Engineer: The target is a DUF1569 domain-containing protein from an Acidobacteriota bacterium: MKSLFDKSSRESLIQRMQKLDAQTPPKWGKFNSGQMLAHLSDSLRMAQGKLSVAPRISPLRIWPINSLIIYWMPFPKGAPTAPELISRPAGSIDQERTDLAGLIDEFSTRSSQTDWPEHPAFGRLNAQDWSVLAYKHIDHHLTQFGV

The starting binder is a nanobody: QVQLVESGGGLVQPGGSLRLSCAASGSSSGAVLWGWYRQAPGKQRELVAHILSGGITAYADSVKGRFTISRDNAKNTVYLQMNSLKPEDTAVYYCNEYTLRELFAFFEGEDPNTSWGQGTQVTVSS

This is the structural model for those sequences.
């Protein structure tokens, strides 16, 4: 199973990130590549508890819907993105790539953590759930940009 | 554009039963999940039950064994059978439906719950 705790999964994501430049167009949606990387960085900051996103009334908070979304259902193209997770102007593509790589590495050190922040849509998640969600999210947006 | 209309609420004594209906009208495609929510005065809206297009159901712990969600595909109607009602079940009940894209909009931190119906009042009182 692909996750941010899996080294080969992280290496694959990082290699895909190297293929982006500032002019790489999205296959769908309104992001440019720098904004997309910044969005992913902010999602990982949310997982650290360093960025707050308002809780949602959500069907994803209850079993088995949560598990189906996290582990089984594919992420559909064109899903909208929360305004709170686009909270700042993006820096240069090189800086955003470096920042995201650092956040992925930091995430990988937390496989034994038990006090994760509450997800705004899923509510309470364990380390494995967070790691699979994070991989799935990064993979989705890299795919959005054809890499 | 889908419009959802809740009905079937009323006043009932503790231990009684009610059956709620949620009818969908207008243009609709791709919904894969239907759910019931409720909101008591002064409280946040909470999930009660949901059903997937494949028939998988899920329930809040507070209603398990007492409530049953079902769907009639031919009538495009979702039902909530409520048995053994308690005063704590007193609330306005709302339904909603979601496409797969909308479920993943929650994942991205969006709130696809942009329009709720008027709901249907359930009051459990002696």
């Amino acid at each position: 199973m692909k996750s941010l705790f899996d080294k080969s999964s992280r290496e694959s994501l990082i290699q895909r990130m190297q293929k982006l430049d500032a002019q790489t167009p999205p296959k769908w949606g309104k992001f440019n590549s720098g904004q997309m990387l910044a969005h992913l960085s902010d999602s990982l900051r949310m997982a650290q508890g360093k960025l707050s996103v308002a809780p949602r009334i959500s069907p994803l908070r209850i079993w088995p819907i949560n598990s189906l979304i996290i582990y089984w259902m594919p992420f559909p193209k064109g899903a909208p993105t929360a305004p709170e997770l686009i909270s700042r102007p993006a820096g240069s593509i090189d800086q955003e790539r470096t920042d995201l790589a650092g956040l992925i590495d930091e995430f990988s050190t937390r496989s034994s953590q038990t006090d994760w922040p509450e997800h705004p849509a899923f509510g309470r998640l364990n380390a494995q759930d967070w790691s699979v969600l994070a991989y799935k999210h990064i993979d989705h947006h890299l795919t959005q940009f054809g890499v | 554009q889908v419009q959802l209309v809740e009905s079937g609420g009323g006043l009932v004594q503790p231990g009684g039963s009610l059956r709620l209906s949620c009818a969908a009208s207008g243009s609709s495609s791709g919904a894969v999940l239907w759910g019931w929510y409720r909101q008591a005065p002064g409280k946040q809206r909470e999930l009660v039950a949901h059903i997937l297009s494949g028939g998988i159901t899920a329930y809040a712990d507070s209603v398990k064994g007492r409530f049953t969600i079902s769907r009639d595909n031919a009538k495009n109607t979702v039902y909530l059978q409520m048995n053994s009602l308690k005063p704590e079940d007193t609330a306005v009940y709302y339904c909603n439906e979601y496409t797969l894209r909308e479920l993943f909009a929650f994942f991205e931190g969006e709130d696809p719950n942009t329009s709720w119906g008027q709901g249907t009042q359930v009051t459990v009182s002696s």

Analyst: All the structures and outcomes here are computed predictions, not measurements.

Engineer: With each chain numbered sequentially, binder G109 sits in CDR3, its backbone hydrogen-bonded to target R56. Does G109P make a better or a worse binder?

Analyst: A far worse one is predicted, with no reliable binding pose. Proline restricts the backbone and removes its amide hydrogen, so it may prevent the loop from taking the shape that meets target R56.

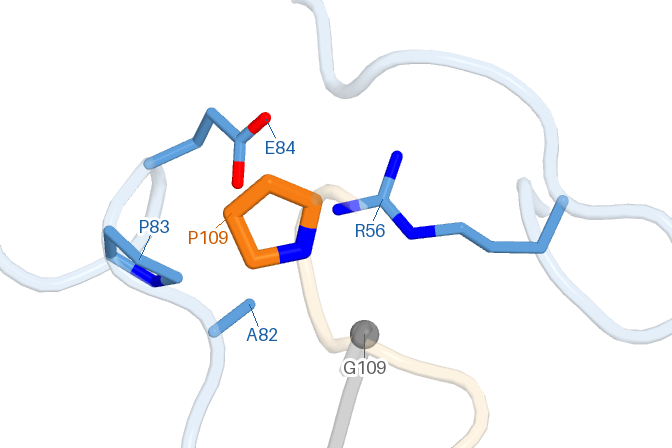
G109P overlaid on the starting pose near target R56, A82, P83 and E84, with the old side chain gray, the new one orange and target residues blue. The close-ups each come from a single predicted structure, whose polar contacts are dashed; the text counts only contacts that most of the models share.

Engineer: Binder F106, in CDR3, lies against target R56, S58, P59 and L60. Is F106K likely to strengthen binding?

Analyst: No, it is predicted to weaken it greatly, and the mutant cannot be placed with confidence. Lysine probably lacks the broad nonpolar face this loop needs, and its charge may be unwelcome beside target R56.

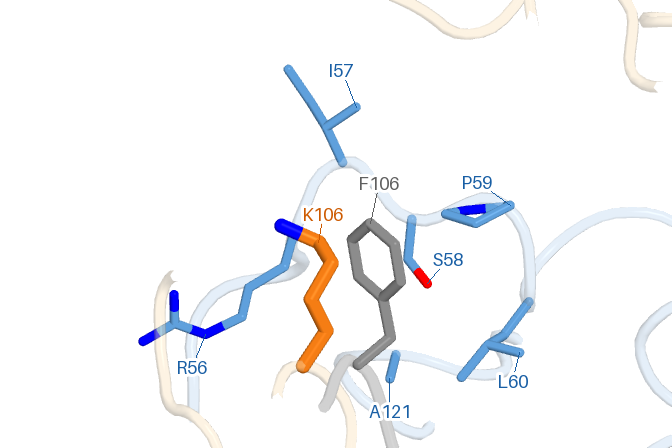
F106K with target residues R56 through L60 and A121.

Engineer: Binder E110, also in CDR3, touches target P80 and T81. Which way does affinity move with E110D?

Analyst: Downward, in the prediction. The aspartate touches target A82 instead. A few contacts appear elsewhere, but binder L103 loses target I69, and binder F104 loses target M73 and P74. Since the charge is unchanged, the shorter reach is the likely problem.

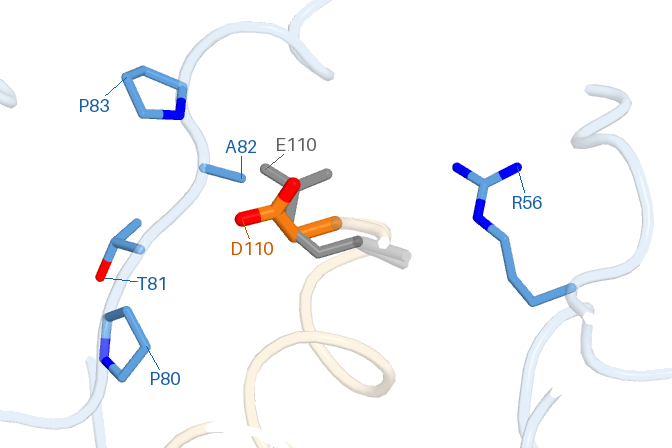
E110D with target R56, P80, T81, A82 and P83.

Engineer: In CDR3, binder E108 hydrogen-bonds to target H39, H137 and H141, and rests against target F75 and H137. What is the expected outcome of E108I?

Analyst: Probably much diminished binding, and no dependable pose emerges. Isoleucine's side chain cannot form hydrogen bonds, which suggests that the glutamate's pairing with the histidine cluster anchors the loop.

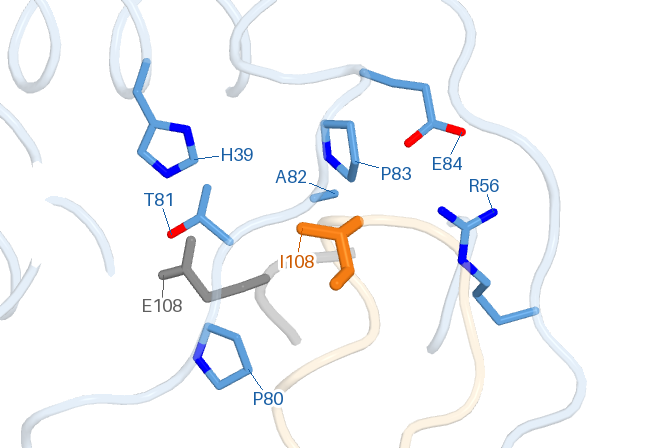
E108I overlaid on the starting pose, with target H39, R56 and P80 through E84.

Engineer: Binder L33, in CDR1, contacts target P59 and I65. Describe the change in predicted affinity with L33F.

Analyst: Predicted affinity falls. The phenylalanine keeps target P59 but loses I65, and binder H50 also comes away from target P59. A rigid ring seems to fit this space less well than a branched leucine.

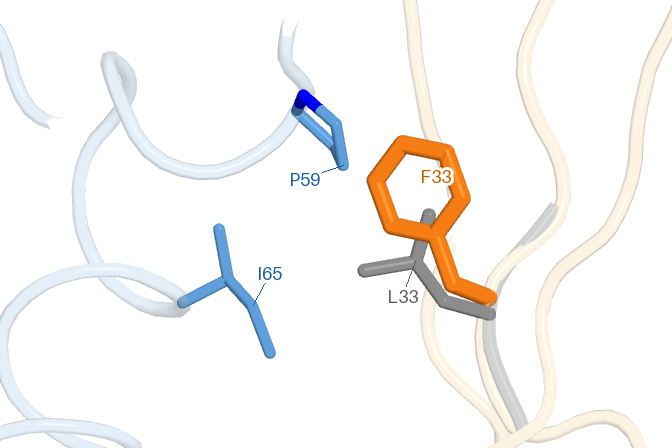
L33F with target P59 and I65.

Engineer: Binder Y59, in CDR2, only grazes target I62. Is the binder better or worse with Y59W?

Analyst: Neither; it is predicted to stay comparable. Tryptophan also just brushes target I62, while binder R101 picks up target A79. The position is probably too peripheral for a larger ring to matter. The starting design remains the reference.

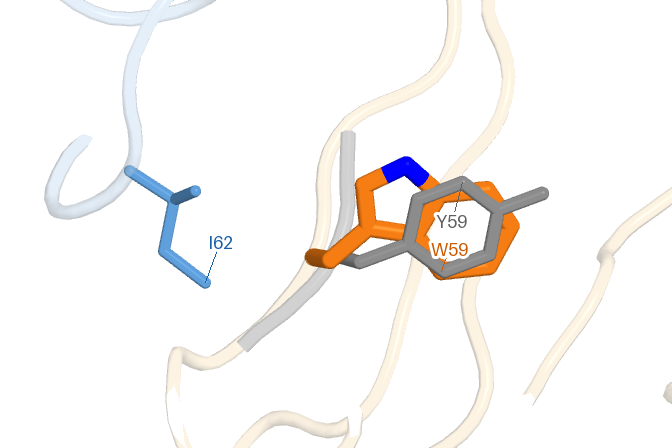
Y59W with target I62.

Engineer: Back to binder G109 and its backbone hydrogen bond to target R56. Is G109T likely to strengthen binding?

Analyst: No, weaker binding is predicted. Threonine keeps that bond and adds contacts with target M46 and P120. However, binder N113 loses its hydrogen bond to the backbone of target I57, and binder L103 loses target I69. Together with the proline result, this suggests that the loop seats best with a small, flexible glycine here.

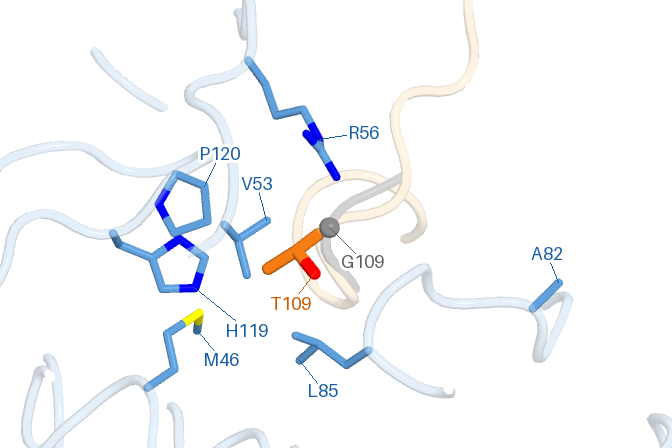
G109T with surrounding target residues, including M46, R56 and P120.

Engineer: Binder F104, in CDR3, nestles among target I69, M73, P74, F75, P76 and K136. Which direction does affinity take with F104K?

Analyst: Modelled affinity goes down. Lysine retains only target P76, and binder R101, L103 and E108 each lose an interaction. A thin, charged chain is probably a poor filling for a largely nonpolar pocket bordered by target K136.

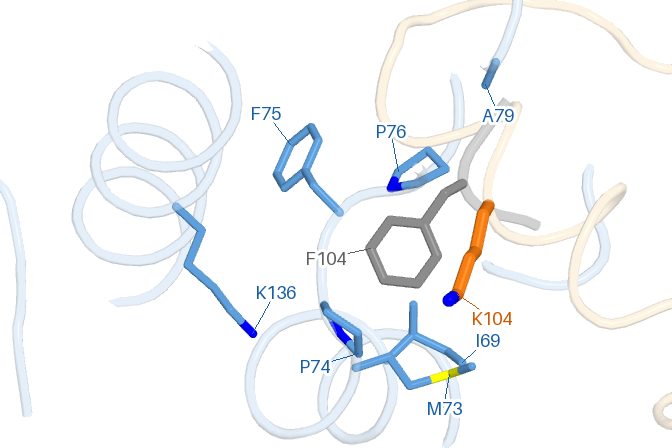
F104K with target I69, M73 through P76, A79 and K136.

Engineer: F104L puts a nonpolar side chain in that same pocket. What outcome is expected?

Analyst: Probably diminished binding. Leucine holds target F75 and P76 but misses I69, M73, P74 and K136. Binder E110 also ends up near the like-charged target E84. Hydrophobicity alone appears insufficient without the ring's size and shape.

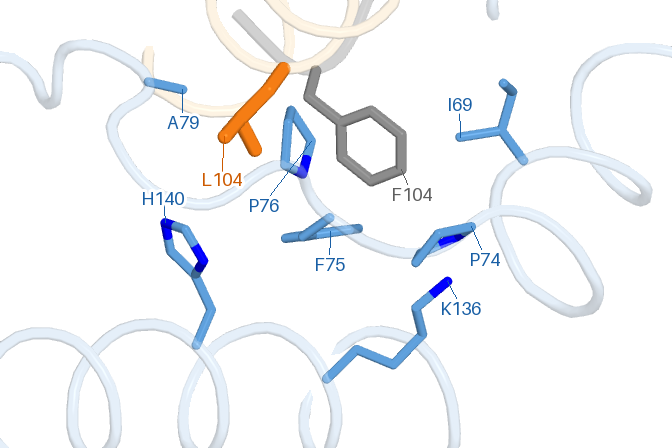
F104L with target I69, P74, F75, P76, A79, K136 and H140.

Engineer: Return to binder E110, which touches target P80 and T81. How does predicted affinity change with E110F?

Analyst: It rises. Phenylalanine keeps both contacts and extends to target A82 and L85. The added nonpolar packing apparently outweighs losses elsewhere, including the hydrogen bond from binder R101 to the backbone of target G78. That fits the aspartate result, as this site seems to reward reach and surface more than charge. E110F is carried forward into the reference.

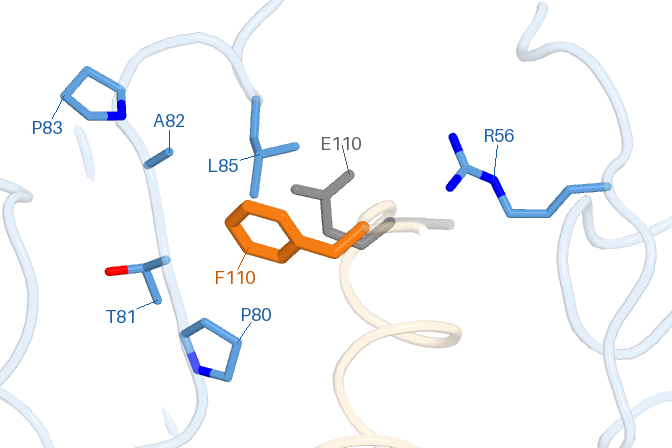
E110F with target R56, P80 through P83 and L85.

Engineer: In this reference, binder D111 in CDR3 makes only glancing contact with target R56. Would D111Q give a better or a worse binder?

Analyst: A worse one, by prediction. Glutamine packs against target R56, while binder I56 loses target P64. Giving up a negative charge near the arginine may cost more than the closer contact returns.

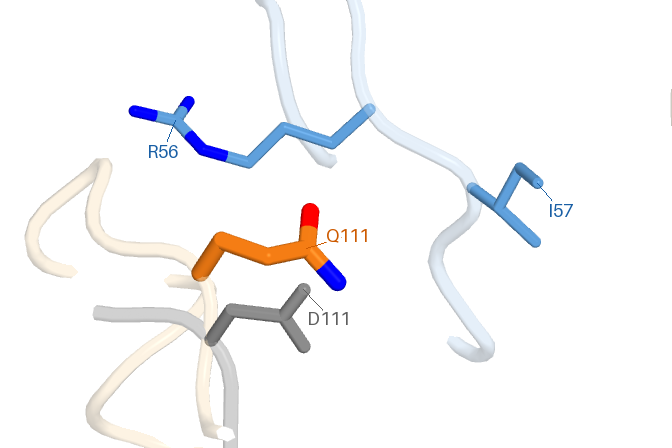
D111Q with target R56 and I57.

Engineer: Binder L100, in CDR3, now rests on target M73 and P76. Is L100F likely to tighten binding?

Analyst: No, it is expected to loosen it. The ring keeps both contacts and adds target P74. Despite some gains elsewhere, binder I56, E108 and F110 lose packing against target P64, H137 and P80, respectively. The extra bulk may shift the binder away from other useful contacts.

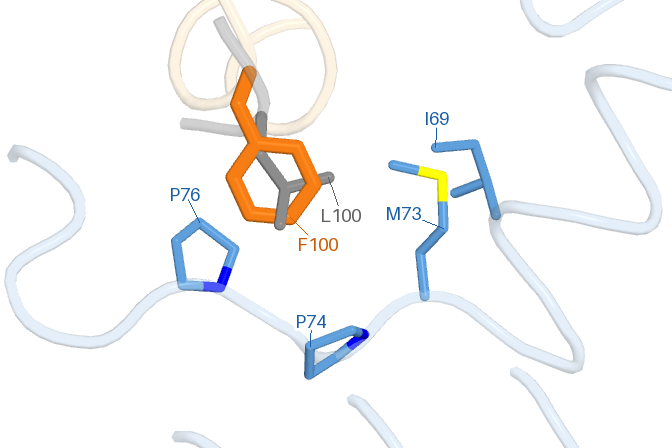
L100F with target I69, M73, P74 and P76.

Engineer: Binder F104 contacts target I69 and M73 through P76 in the reference. Where does affinity move with F104Y?

Analyst: Downward, as computed. Tyrosine keeps most of the packing and hydrogen-bonds to target K136 and the backbones of target I69 and M73. Yet binder L103 loses target I69, and binder F106 loses target L60. The new bonds may not repay the cost of burying a hydroxyl and disturbing the neighbors.

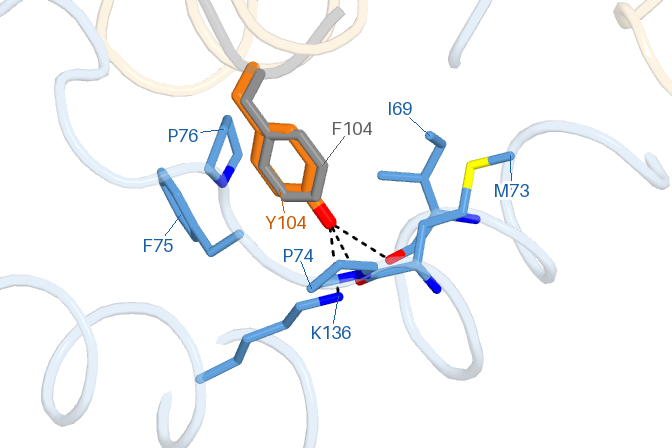
F104Y with target I69, M73 through P76 and K136.

Engineer: Binder F107, in CDR3, meets target F75, F122, L133 and H137. What is the expected result of F107V?

Analyst: Probably improved binding. Valine keeps only target F75 and F122, and binder L103 loses target L60. In exchange, binder L47, R101 and F106 gain target I62, A79 and R56, respectively. A smaller side chain may let the rest of the interface settle, though the contacts alone do not establish that. F107V joins E110F in the reference.

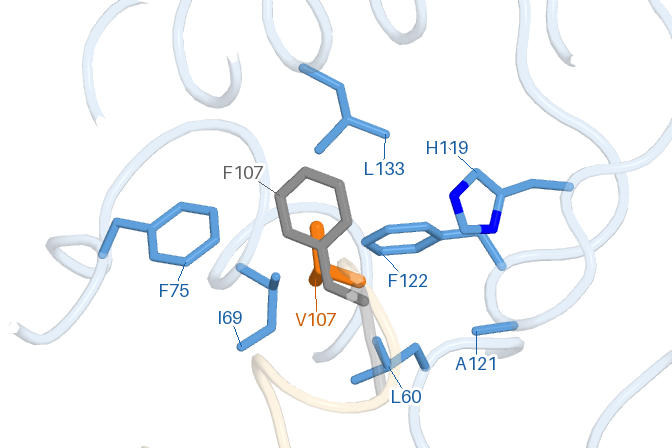
F107V with nearby target residues, including F75, F122 and L133.

Engineer: Binder A105, in CDR3, sits against target P80. Describe what A105L does to predicted affinity.

Analyst: It falls. Although larger, leucine hardly reaches target P80. Binder L103 gains contacts, but binder L47, L100 and F104 lose target P59, P76 and K136, respectively. Alanine's methyl group probably fits where a longer chain forces the loop to adjust.

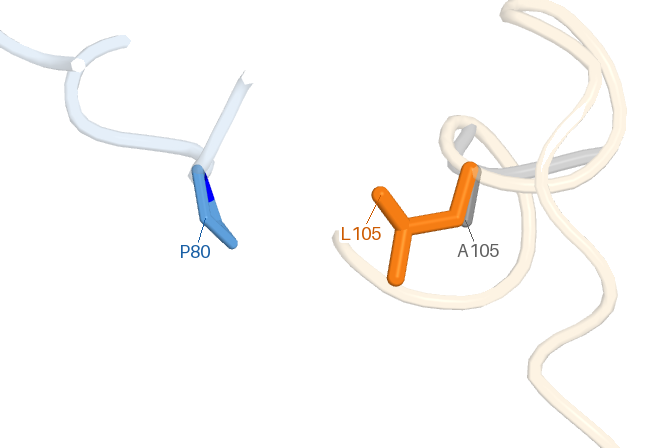
A105L with target P80.

Engineer: In the current reference, binder F104 touches target I69, M73 through P76, and K136. Does F104L make this version a better or a worse binder?

Analyst: A far worse one is predicted. Leucine again holds only target F75 and P76, while binder F106 loses target A121 and binder E108 loses target F75. The penalty is larger than before, perhaps because this ring matters more once the one at binder position 107 is gone, although the two backgrounds also differ at 110.

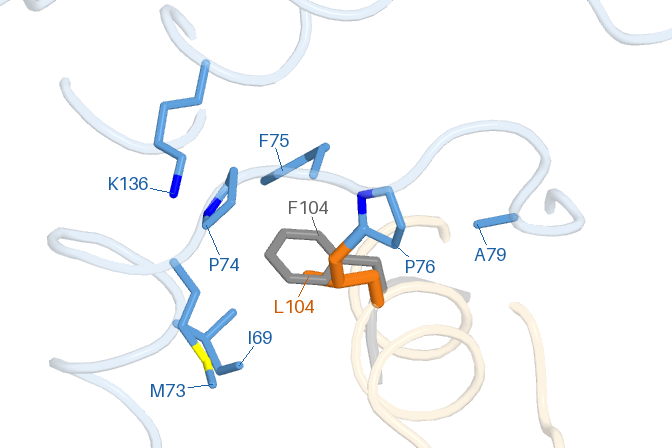
F104L with target I69, M73 through P76, A79 and K136.

Engineer: Which design is best overall?

Analyst: E110F/F107V, which has a confidently modelled interface and is predicted to bind far better than the start: QVQLVESGGGLVQPGGSLRLSCAASGSSSGAVLWGWYRQAPGKQRELVAHILSGGITAYADSVKGRFTISRDNAKNTVYLQMNSLKPEDTAVYYCNEYTLRELFAFVEGFDPNTSWGQGTQVTVSS

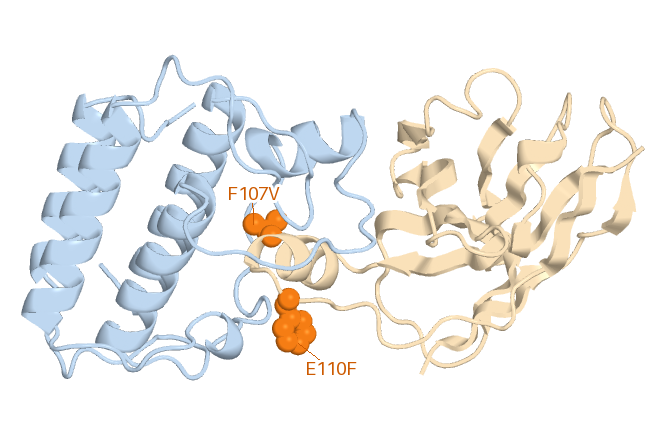
The final complex, with the target pale blue, the binder pale orange and the E110F/F107V side chains as orange spheres.

Engineer: What does this target want from a binder?

Analyst: The predictions favor an interface carried mainly by CDR3, with a polar anchor amid closely fitted nonpolar side chains. Binder E108 supplies the anchor by bonding to target H39, H137 and H141. Phenylalanine is favored at binder 104 for the pocket around target F75, at binder 106 for the loop from target R56 to L60, and at binder 110 for the patch between target P80 and L85.

Elsewhere on the binder, they favor smaller residues: valine at 107, alanine at 105, glycine at 109, and leucine over phenylalanine at 33 and 100. Aspartate is preferred to glutamine at binder 111, near target R56.

They argue against lysine at the aromatic positions 104 and 106, leucine or tyrosine at 104, a nonpolar replacement for the anchor, and a stiffened backbone at 109. Above all, they disfavor mutations whose new local contacts seem to unseat the rest of the interface.